Fitting an antibody to a putative bacterial endonuclease

A surface rich in glutamine, asparagine, arginine and lysine is awkward to grip. These side chains are comfortable in water, so a binder must replace the hydrogen bonds it displaces while finding enough nonpolar surface to rest against. That was the problem posed by a largely helical site on a putative endonuclease from the Terrabacteria group, here paired with an antibody Fv. All structures and effects on binding described below were computed, not measured.

Target sequence: MAEKFYFYVLHCADNTLYAGYTVDLEKRFLAHSNGQGAKYTRIKTRQPLQLIYSESYPTKSLAMQREYQFKQLTRSEKENFLATKNVYFNDNKIKKR

Starting antibody: VH: QVQLVQSGAEVKKPGASVKVSCKAFGYTFTNYILHWVRQAPGQGLEWVGWIVPRNGKTNYAQKFQGRVTMTRDTSISTAYMELSRLRSDDTAVYYCARQFGTFTAFGIWGQGTMVTVSS VL: DIQMTQSPSSVSASVGDRVTIACRASESVLLDVNWYQQRPGKAPQLLIYAADELQSGVPSRFSGSGSGTDFTLTINSLQPEDFATYYCQQTVKAPYTFGGGTKLEIK

Folding the sequences together gives this model.
């Protein structure tokens, strides 16, 4: 089994973004969704959550560096990053496939 | 075959504006981000900005903010870059380039448009 | 803005040689480095993306390596068509800056 290290982004119901790092996306998303994740995502008005983006990396260090860099971005810069990944989430008119 | 075809060379005076076009062939124009990159004579490459053709969203390098406007016409699969208040150090070849999927790398380039700014 | 420093600025080599070009970022760019080849009078062409991924149609004599701040492009068994200028580029965050270029000339 090759270990993979994930950077990921959640869209919260209050229209905030949460970024994190994990070795198991499915397990981590379920923990967040069940109120057993980070303090930030446990806030009731932030539920439900949507996993909107992820990347995999060969090392823990690289995934944590991506998470750190993303967290330093302004909201506008985060939206620009996600746009380059074809991820849109704030405007229902734009989300249609 | 996939290609980007740009408008012809332009000669402008300082203070004028230039609008360069980039027409896409052989692919679905609205599915790929287009970038603009310039190269002054004998010098390296400089990223100017990008446009999302589907919705017109743009992101410009801070250096060009307020002087550059990127637009597109999806009905003719064409992107545009307009640079205003031209000065001599804007003399360069201007390229459009298509982003490679969801990874930011430029796999398809236009042939370039020479813009010369001289008194 | 992230600075990308390429070295050497030029190199003179013979057909069949192995050439290594270095690119250093002023801060970590993870794996988000691309390499381009530009022949005189032509648009750049993508060789390598994501540090070590070979673009379709690019000969296997080209390879890339590195992570974080230090990256290399290697050309094994140099061919006549490889005499060009090479650029690295980071795309971890805008503006997507390029290195200053390395001109590869025939000896």

Antibody residues carry H: for the heavy chain or L: for the light chain and are numbered sequentially along each chain. Target residues have no prefix. Each trial edited the best design so far, called the parent, and its edits were kept only if the prediction improved.

Trial 1 combined L:L30W and L:D32E in CDR-L1. The leucine lay against the helical residues L62, Q65, R66 and Q69, and the aspartate formed a salt bridge with R66. The variant was predicted to bind much more weakly and could not be placed reliably on the target. Both edits enlarged a side chain, so crowding was plausible, but their effects could not be separated.

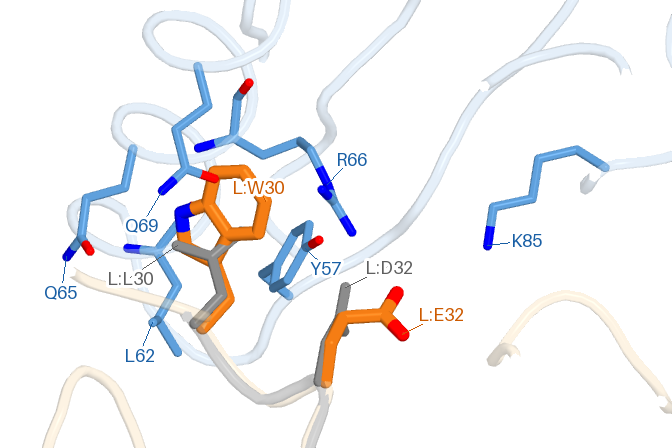
L:L30W and L:D32E laid onto the parent's pose near L62, Q65, R66 and Q69, with old side chains gray, new ones orange and target residues blue. Here and below, any dashes link polar atoms that lie close in one sampled model; a bond that most other predictions lack is treated as absent in the text.

Trial 2 made H:T102E in CDR-H3, where the threonine rested against K85 and hydrogen-bonded to it through the backbone. The modelled interface deteriorated. Glutamate kept the backbone bond but lost the packing, and formed no salt bridge with the lysine. A nearby opposite charge apparently did not make up for the lost fit.

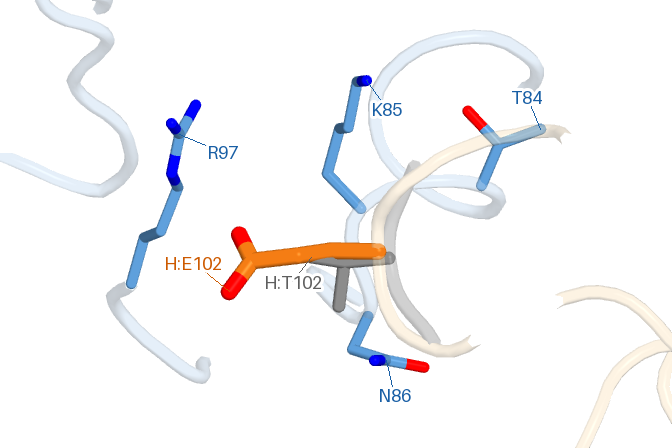
H:T102E beside T84, K85, N86 and R97.

Trial 3 paired H:T102I with L:D32N, changing the threonine against K85 and the aspartate bridged to R66. It came out far behind in the prediction, with no dependable binding arrangement. Asparagine resembles aspartate in shape but lacks its charge, so losing the salt bridge was a likely cost, although the isoleucine may have contributed.

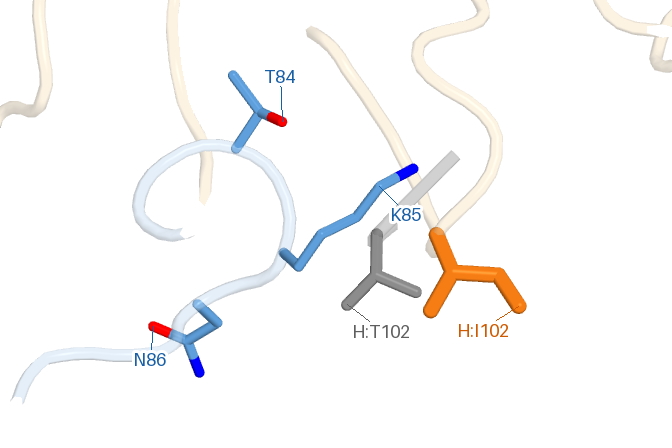
H:T102I superimposed on the parent's pose, with T84, K85 and N86.

Trial 4 made L:L31Y and L:D32N, replacing a leucine that touched Y57 and L62 along with the partner of R66. The pair was predicted to destabilize the complex severely, and the antibody's position became uncertain. Every variant altering L:D32 had fared badly, suggesting that both its charge and its length mattered, but each had carried a second edit.

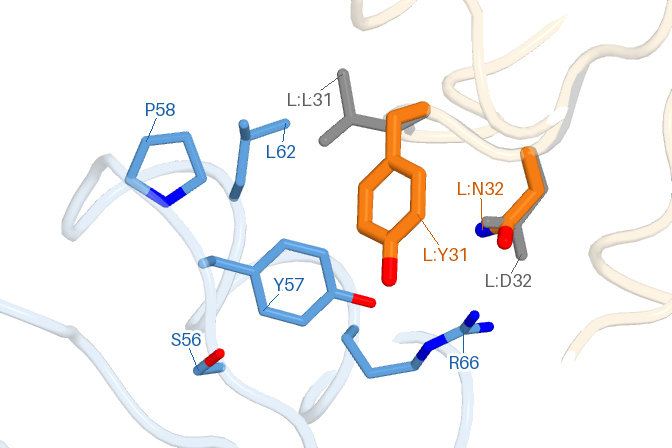
L:L31Y and L:D32N overlaid on the parent's pose near Y57, P58, L62 and R66.

Trial 5 joined H:V52G in CDR-H2 with L:L30I. The valine touched Y88, and the leucine covered L62, Q65, R66 and Q69. The edits were predicted to be tolerated, without a gain, so the parent stayed. Glycine lost Y88, isoleucine reached only Q65 and R66, and L:S28 lost its backbone bond to Q69. Meanwhile L:V92 settled against Q69, perhaps offsetting some of those losses.

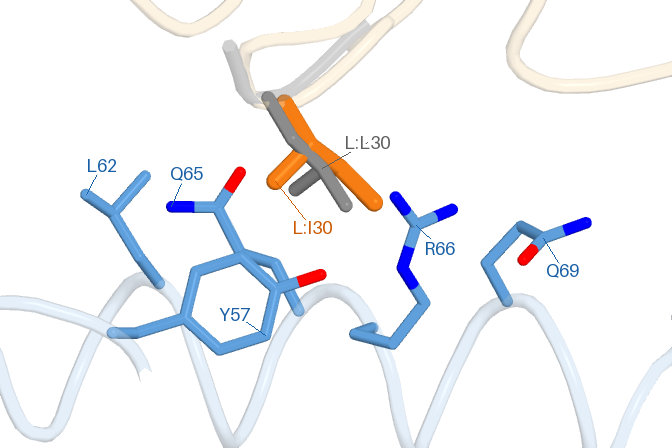
L:L30I among Y57, L62, Q65, R66 and Q69.

Trial 6 made L:K93R, at a CDR-L3 lysine with no consistent target contact. The variant was predicted to bind more tightly and became the parent. Arginine kept the positive charge and likewise found no lasting partner, so the contacts did not explain the gain.

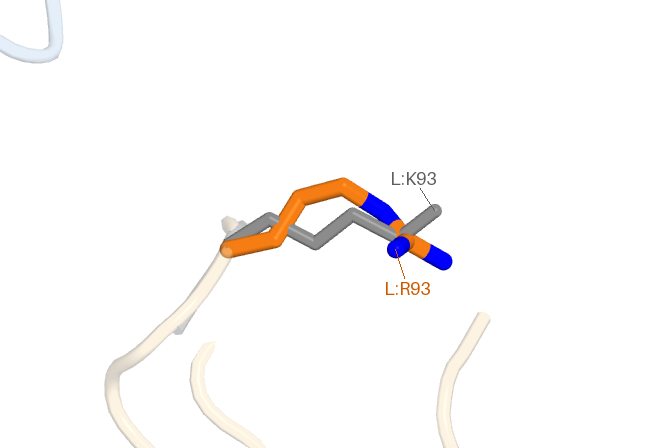
L:K93R, with no target residue near enough to be drawn.

Trial 7 introduced H:R54T in CDR-H2, where the arginine did not regularly touch the target. Predicted binding was essentially unchanged, and the edit was not kept. Threonine also stayed out of contact, consistent with a position that contributed little.

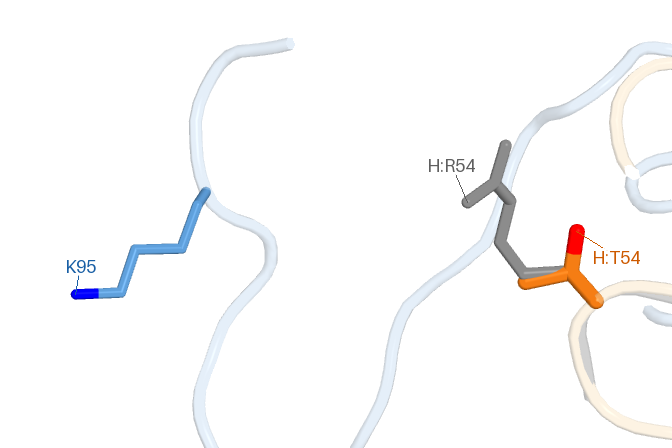
H:R54T shown with target K95.

Trial 8 combined H:N59S and L:S28T. The asparagine leaned on N80, while the serine hydrogen-bonded to Q65 and, through its backbone, to Q69. This variant came out behind in the prediction. L:T28 preserved those bonds, but the shorter H:S59 only grazed N80. Reduced contact there was the more visible explanation, though neither edit was tested alone.

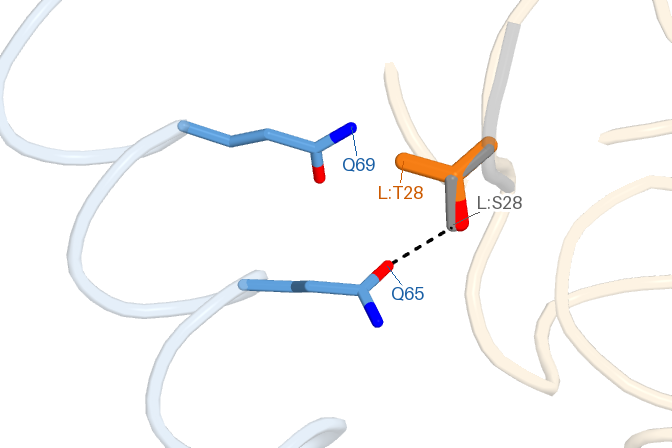
L:S28T next to Q65 and Q69.

Trial 9 made H:N59H and L:V92E, changing the asparagine against N80 and a CDR-L3 valine that brushed R66 and Q69. The combination was predicted to be highly damaging, and no trustworthy pose emerged. Glutamate might seem a natural partner for R66, but that arginine was already paired with L:D32, and a second carboxylate nearby could have been costly. The histidine's share was unknown.

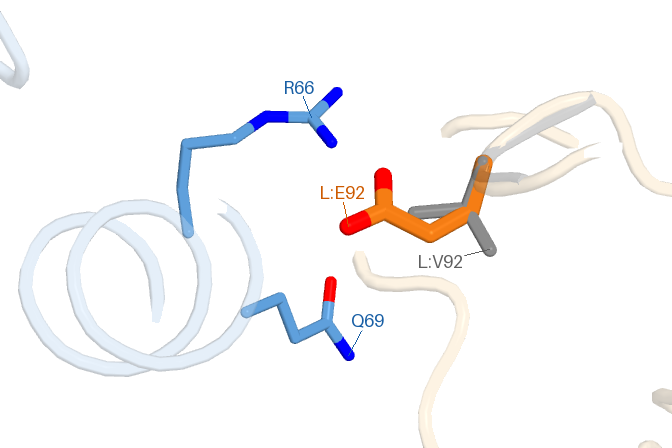
L:V92E placed on the parent's pose beside R66 and Q69.

Trial 10 made L:L30A alone, trimming a leucine that in this parent contacted Y57, L62, Q65 and R66. The modelled interface deteriorated sharply, leaving the binding geometry unresolved. A methyl group probably could not cover the nonpolar patch formed by Y57, L62 and the carbon stems of their polar neighbours.

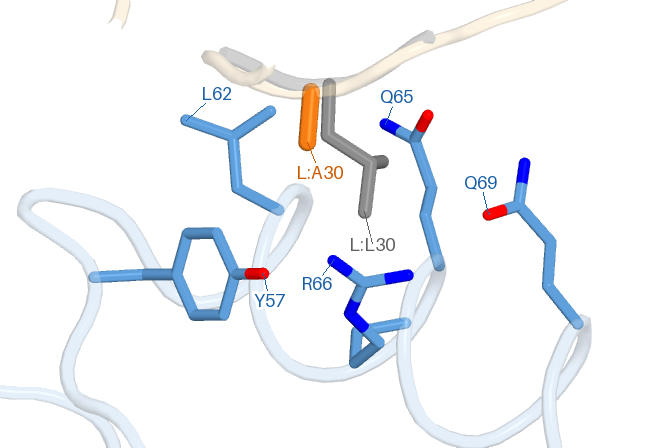
L:L30A laid onto the parent's pose among Y57, L62, Q65 and R66.

Trial 11 made H:W50F in CDR-H2, where tryptophan lay across N80 and T84. The variant was predicted to bind far more weakly, and its placement was unreliable. Aromatic character alone was evidently insufficient. The broader indole ring, or its NH group, seemed necessary for covering this helix or supporting the surrounding loops.

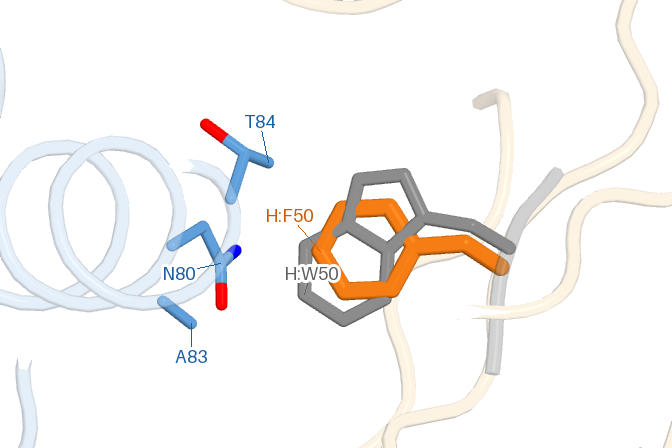
H:W50F overlaid on the parent's pose with N80, A83 and T84.

Trial 12 paired H:I33L in CDR-H1 with L:V33L in CDR-L1. The isoleucine touched T84, whereas the valine had no persistent target contact. Together they were predicted to stabilize the complex, and both were carried forward. H:L33 still met T84, and L:L33 remained out of contact. A subtler fit or better loop support was possible, but the contacts showed no clear cause.

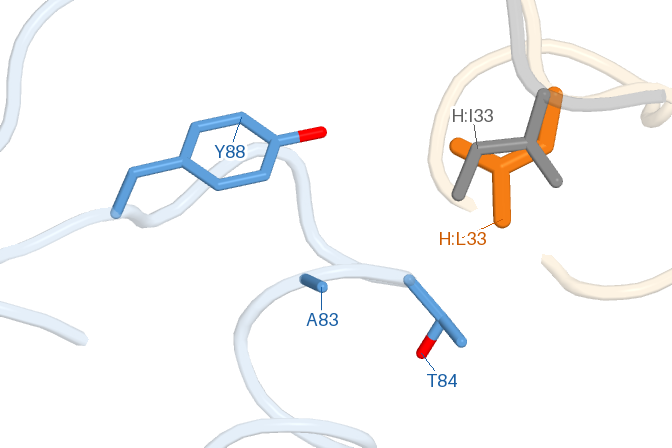
H:I33L near A83, T84 and Y88.

Trial 13 made L:V92T, at the valine lightly touching R66 and Q69. It came out level in the prediction and was set aside. Threonine did form hydrogen bonds to both residues. Such bonds replace ones made with water, which may be why they brought no net benefit.

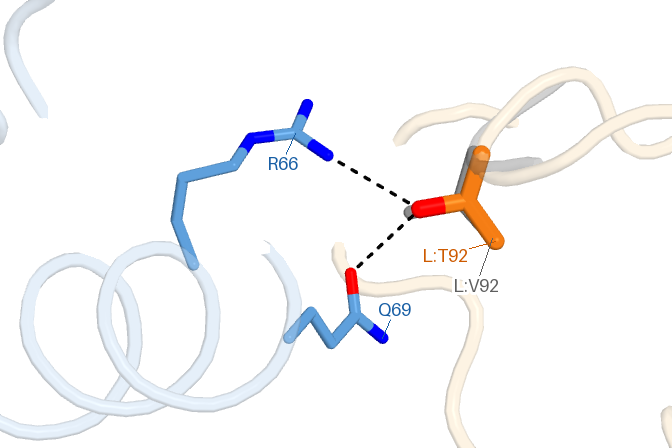
L:V92T alongside R66 and Q69.

Trial 14 combined H:L33K and H:T104S. The leucine sat against T84, which the CDR-H3 threonine only just reached. The edits were predicted to destabilize the complex greatly, and no well-defined pose remained. Burying a lysine charge beside T84 was a likely penalty, though the loss of threonine's methyl group could also have mattered.

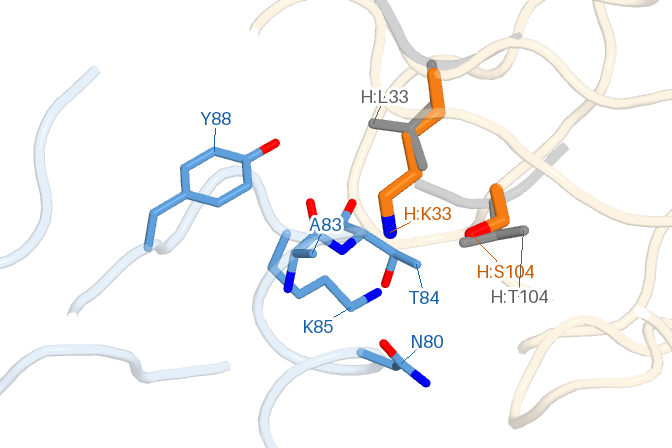
H:L33K and H:T104S superimposed on the parent's pose near A83, T84, K85 and Y88.

Trial 15 made H:N55Q and H:N59H in CDR-H2, where the first asparagine skimmed Y88 and the second contacted N80. The variant was predicted to bind more weakly. Yet glutamine now pressed against Y88, and histidine both touched and hydrogen-bonded to N80. These richer contacts did not account for the result.

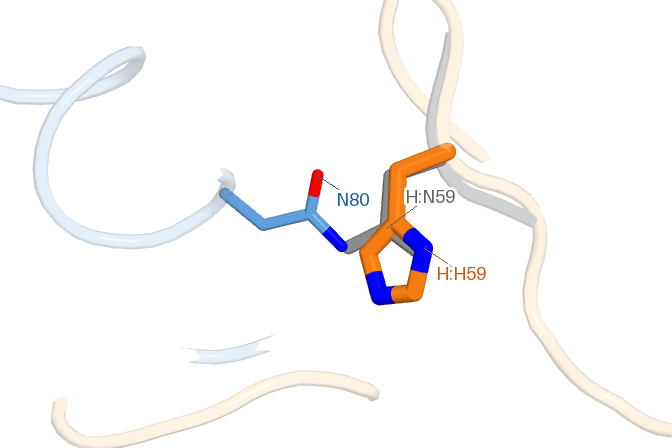
H:N59H beside N80.

Trial 16 introduced L:L30V at the leucine covering Y57, L62, Q65 and R66. The edit was predicted to be damaging. Valine retained those neighbours, while L:E27 gained a hydrogen bond to Q69, L:V92 moved against Q69 and L:R93 reached target L73. Taken with the alanine and isoleucine variants, this suggested that the patch needed roughly leucine's volume, and that valine filled it less completely.

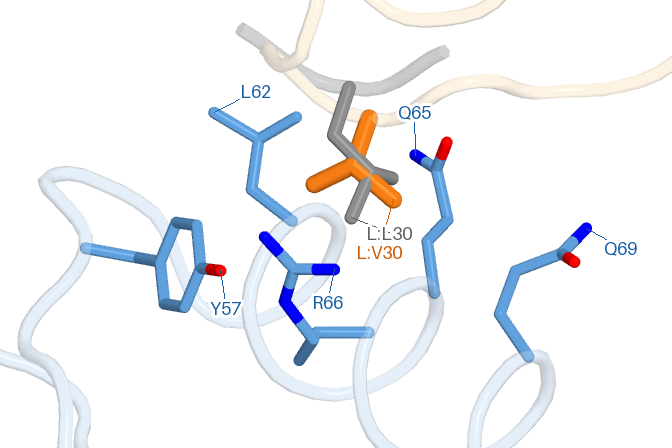
L:L30V with Y57, L62, Q65, R66 and Q69.

Trial 17 paired H:L33V with L:V92L, shortening the leucine on T84 and enlarging the valine at the edge of R66 and Q69. It came out far behind in the prediction. H:V33 still touched T84, L:L92 met Q69 and H:R54 reached Y88. However, H:N59 lost its packing against N80, H:T102 lost its packing against K85, and the L:D32 salt bridge to R66 disappeared. The edits may have shifted the whole antibody, trading valuable contacts for poorer ones.

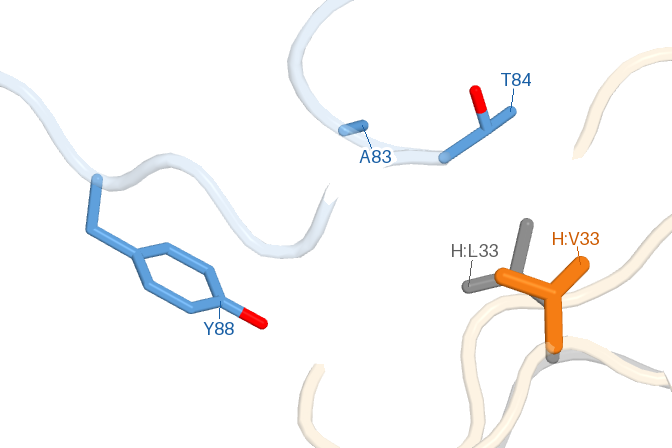
H:L33V near A83, T84 and Y88.

Trial 18 made H:T104V and L:E53K. The threonine grazed T84, and the CDR-L2 glutamate had no regular target partner. The pair was predicted to be advantageous and was kept. Valine, which has a methyl in place of threonine's hydroxyl, fitted against T84, and H:W50 extended its contact to A83. L:K53 stayed out of contact. Better nonpolar packing was a plausible cause, although a longer-range effect of the charge reversal could not be excluded.

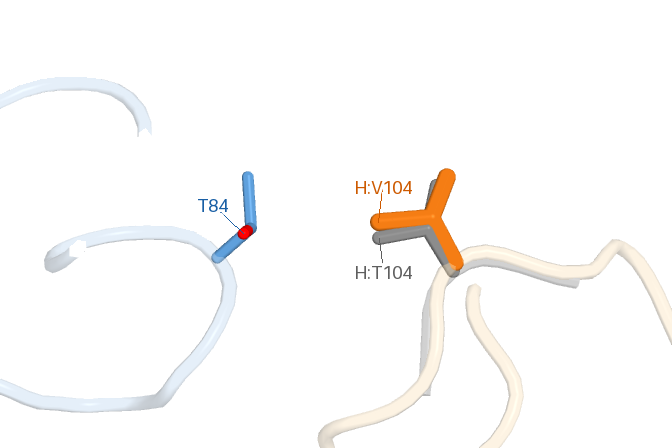
H:T104V beside T84.

The design from trial 18 was the best overall. It carried H:I33L, H:T104V, L:V33L, L:E53K and L:K93R, and was predicted to bind much more tightly than the starting antibody, with a confidently modelled interface.

Final antibody: VH: QVQLVQSGAEVKKPGASVKVSCKAFGYTFTNYLLHWVRQAPGQGLEWVGWIVPRNGKTNYAQKFQGRVTMTRDTSISTAYMELSRLRSDDTAVYYCARQFGTFVAFGIWGQGTMVTVSS VL: DIQMTQSPSSVSASVGDRVTIACRASESVLLDLNWYQQRPGKAPQLLIYAADKLQSGVPSRFSGSGSGTDFTLTINSLQPEDFATYYCQQTVRAPYTFGGGTKLEIK

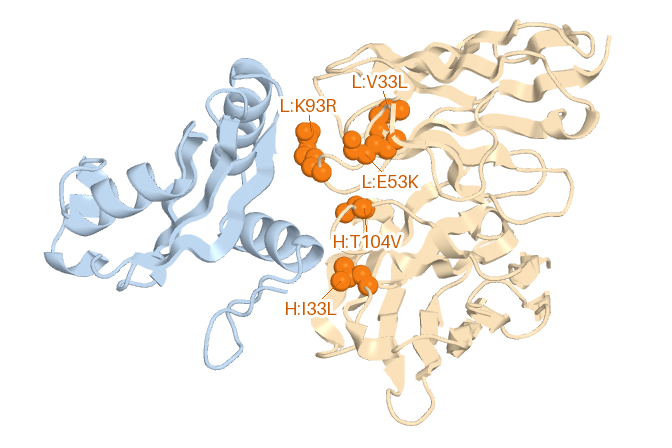
The whole final complex, with the target pale blue, the antibody pale orange and side chains that differ from the start as orange spheres.

The predictions favored close, largely nonpolar packing on two helical patches. Around N80, A83 and T84, that meant tryptophan at H:50, with leucine at H:33 and valine at H:104, although the latter two each arrived with another edit. Around L62, Q65 and R66, it meant a leucine-sized aliphatic side chain at L:30, flanked by L:L31 and by L:D32 paired with R66. Hydrogen bonds framed these patches, from H:K57 to N80, H:Q99 to the T84 backbone, L:S28 to Q65 and Q69, and the backbones of H:T102 and H:N31 to K85 and R97 respectively. Arginine was preferred to lysine at L:93, for no visible reason.

The predictions disfavored shrinking H:W50 or L:L30 and putting glutamate at H:102. They also went against combinations that replaced L:D32 or H:N59, put lysine or valine at H:33, or put glutamate or leucine at L:92. Added hydrogen bonds did not by themselves improve modelled binding, and the favored designs kept the salt bridge and the existing polar contacts while covering both patches snugly.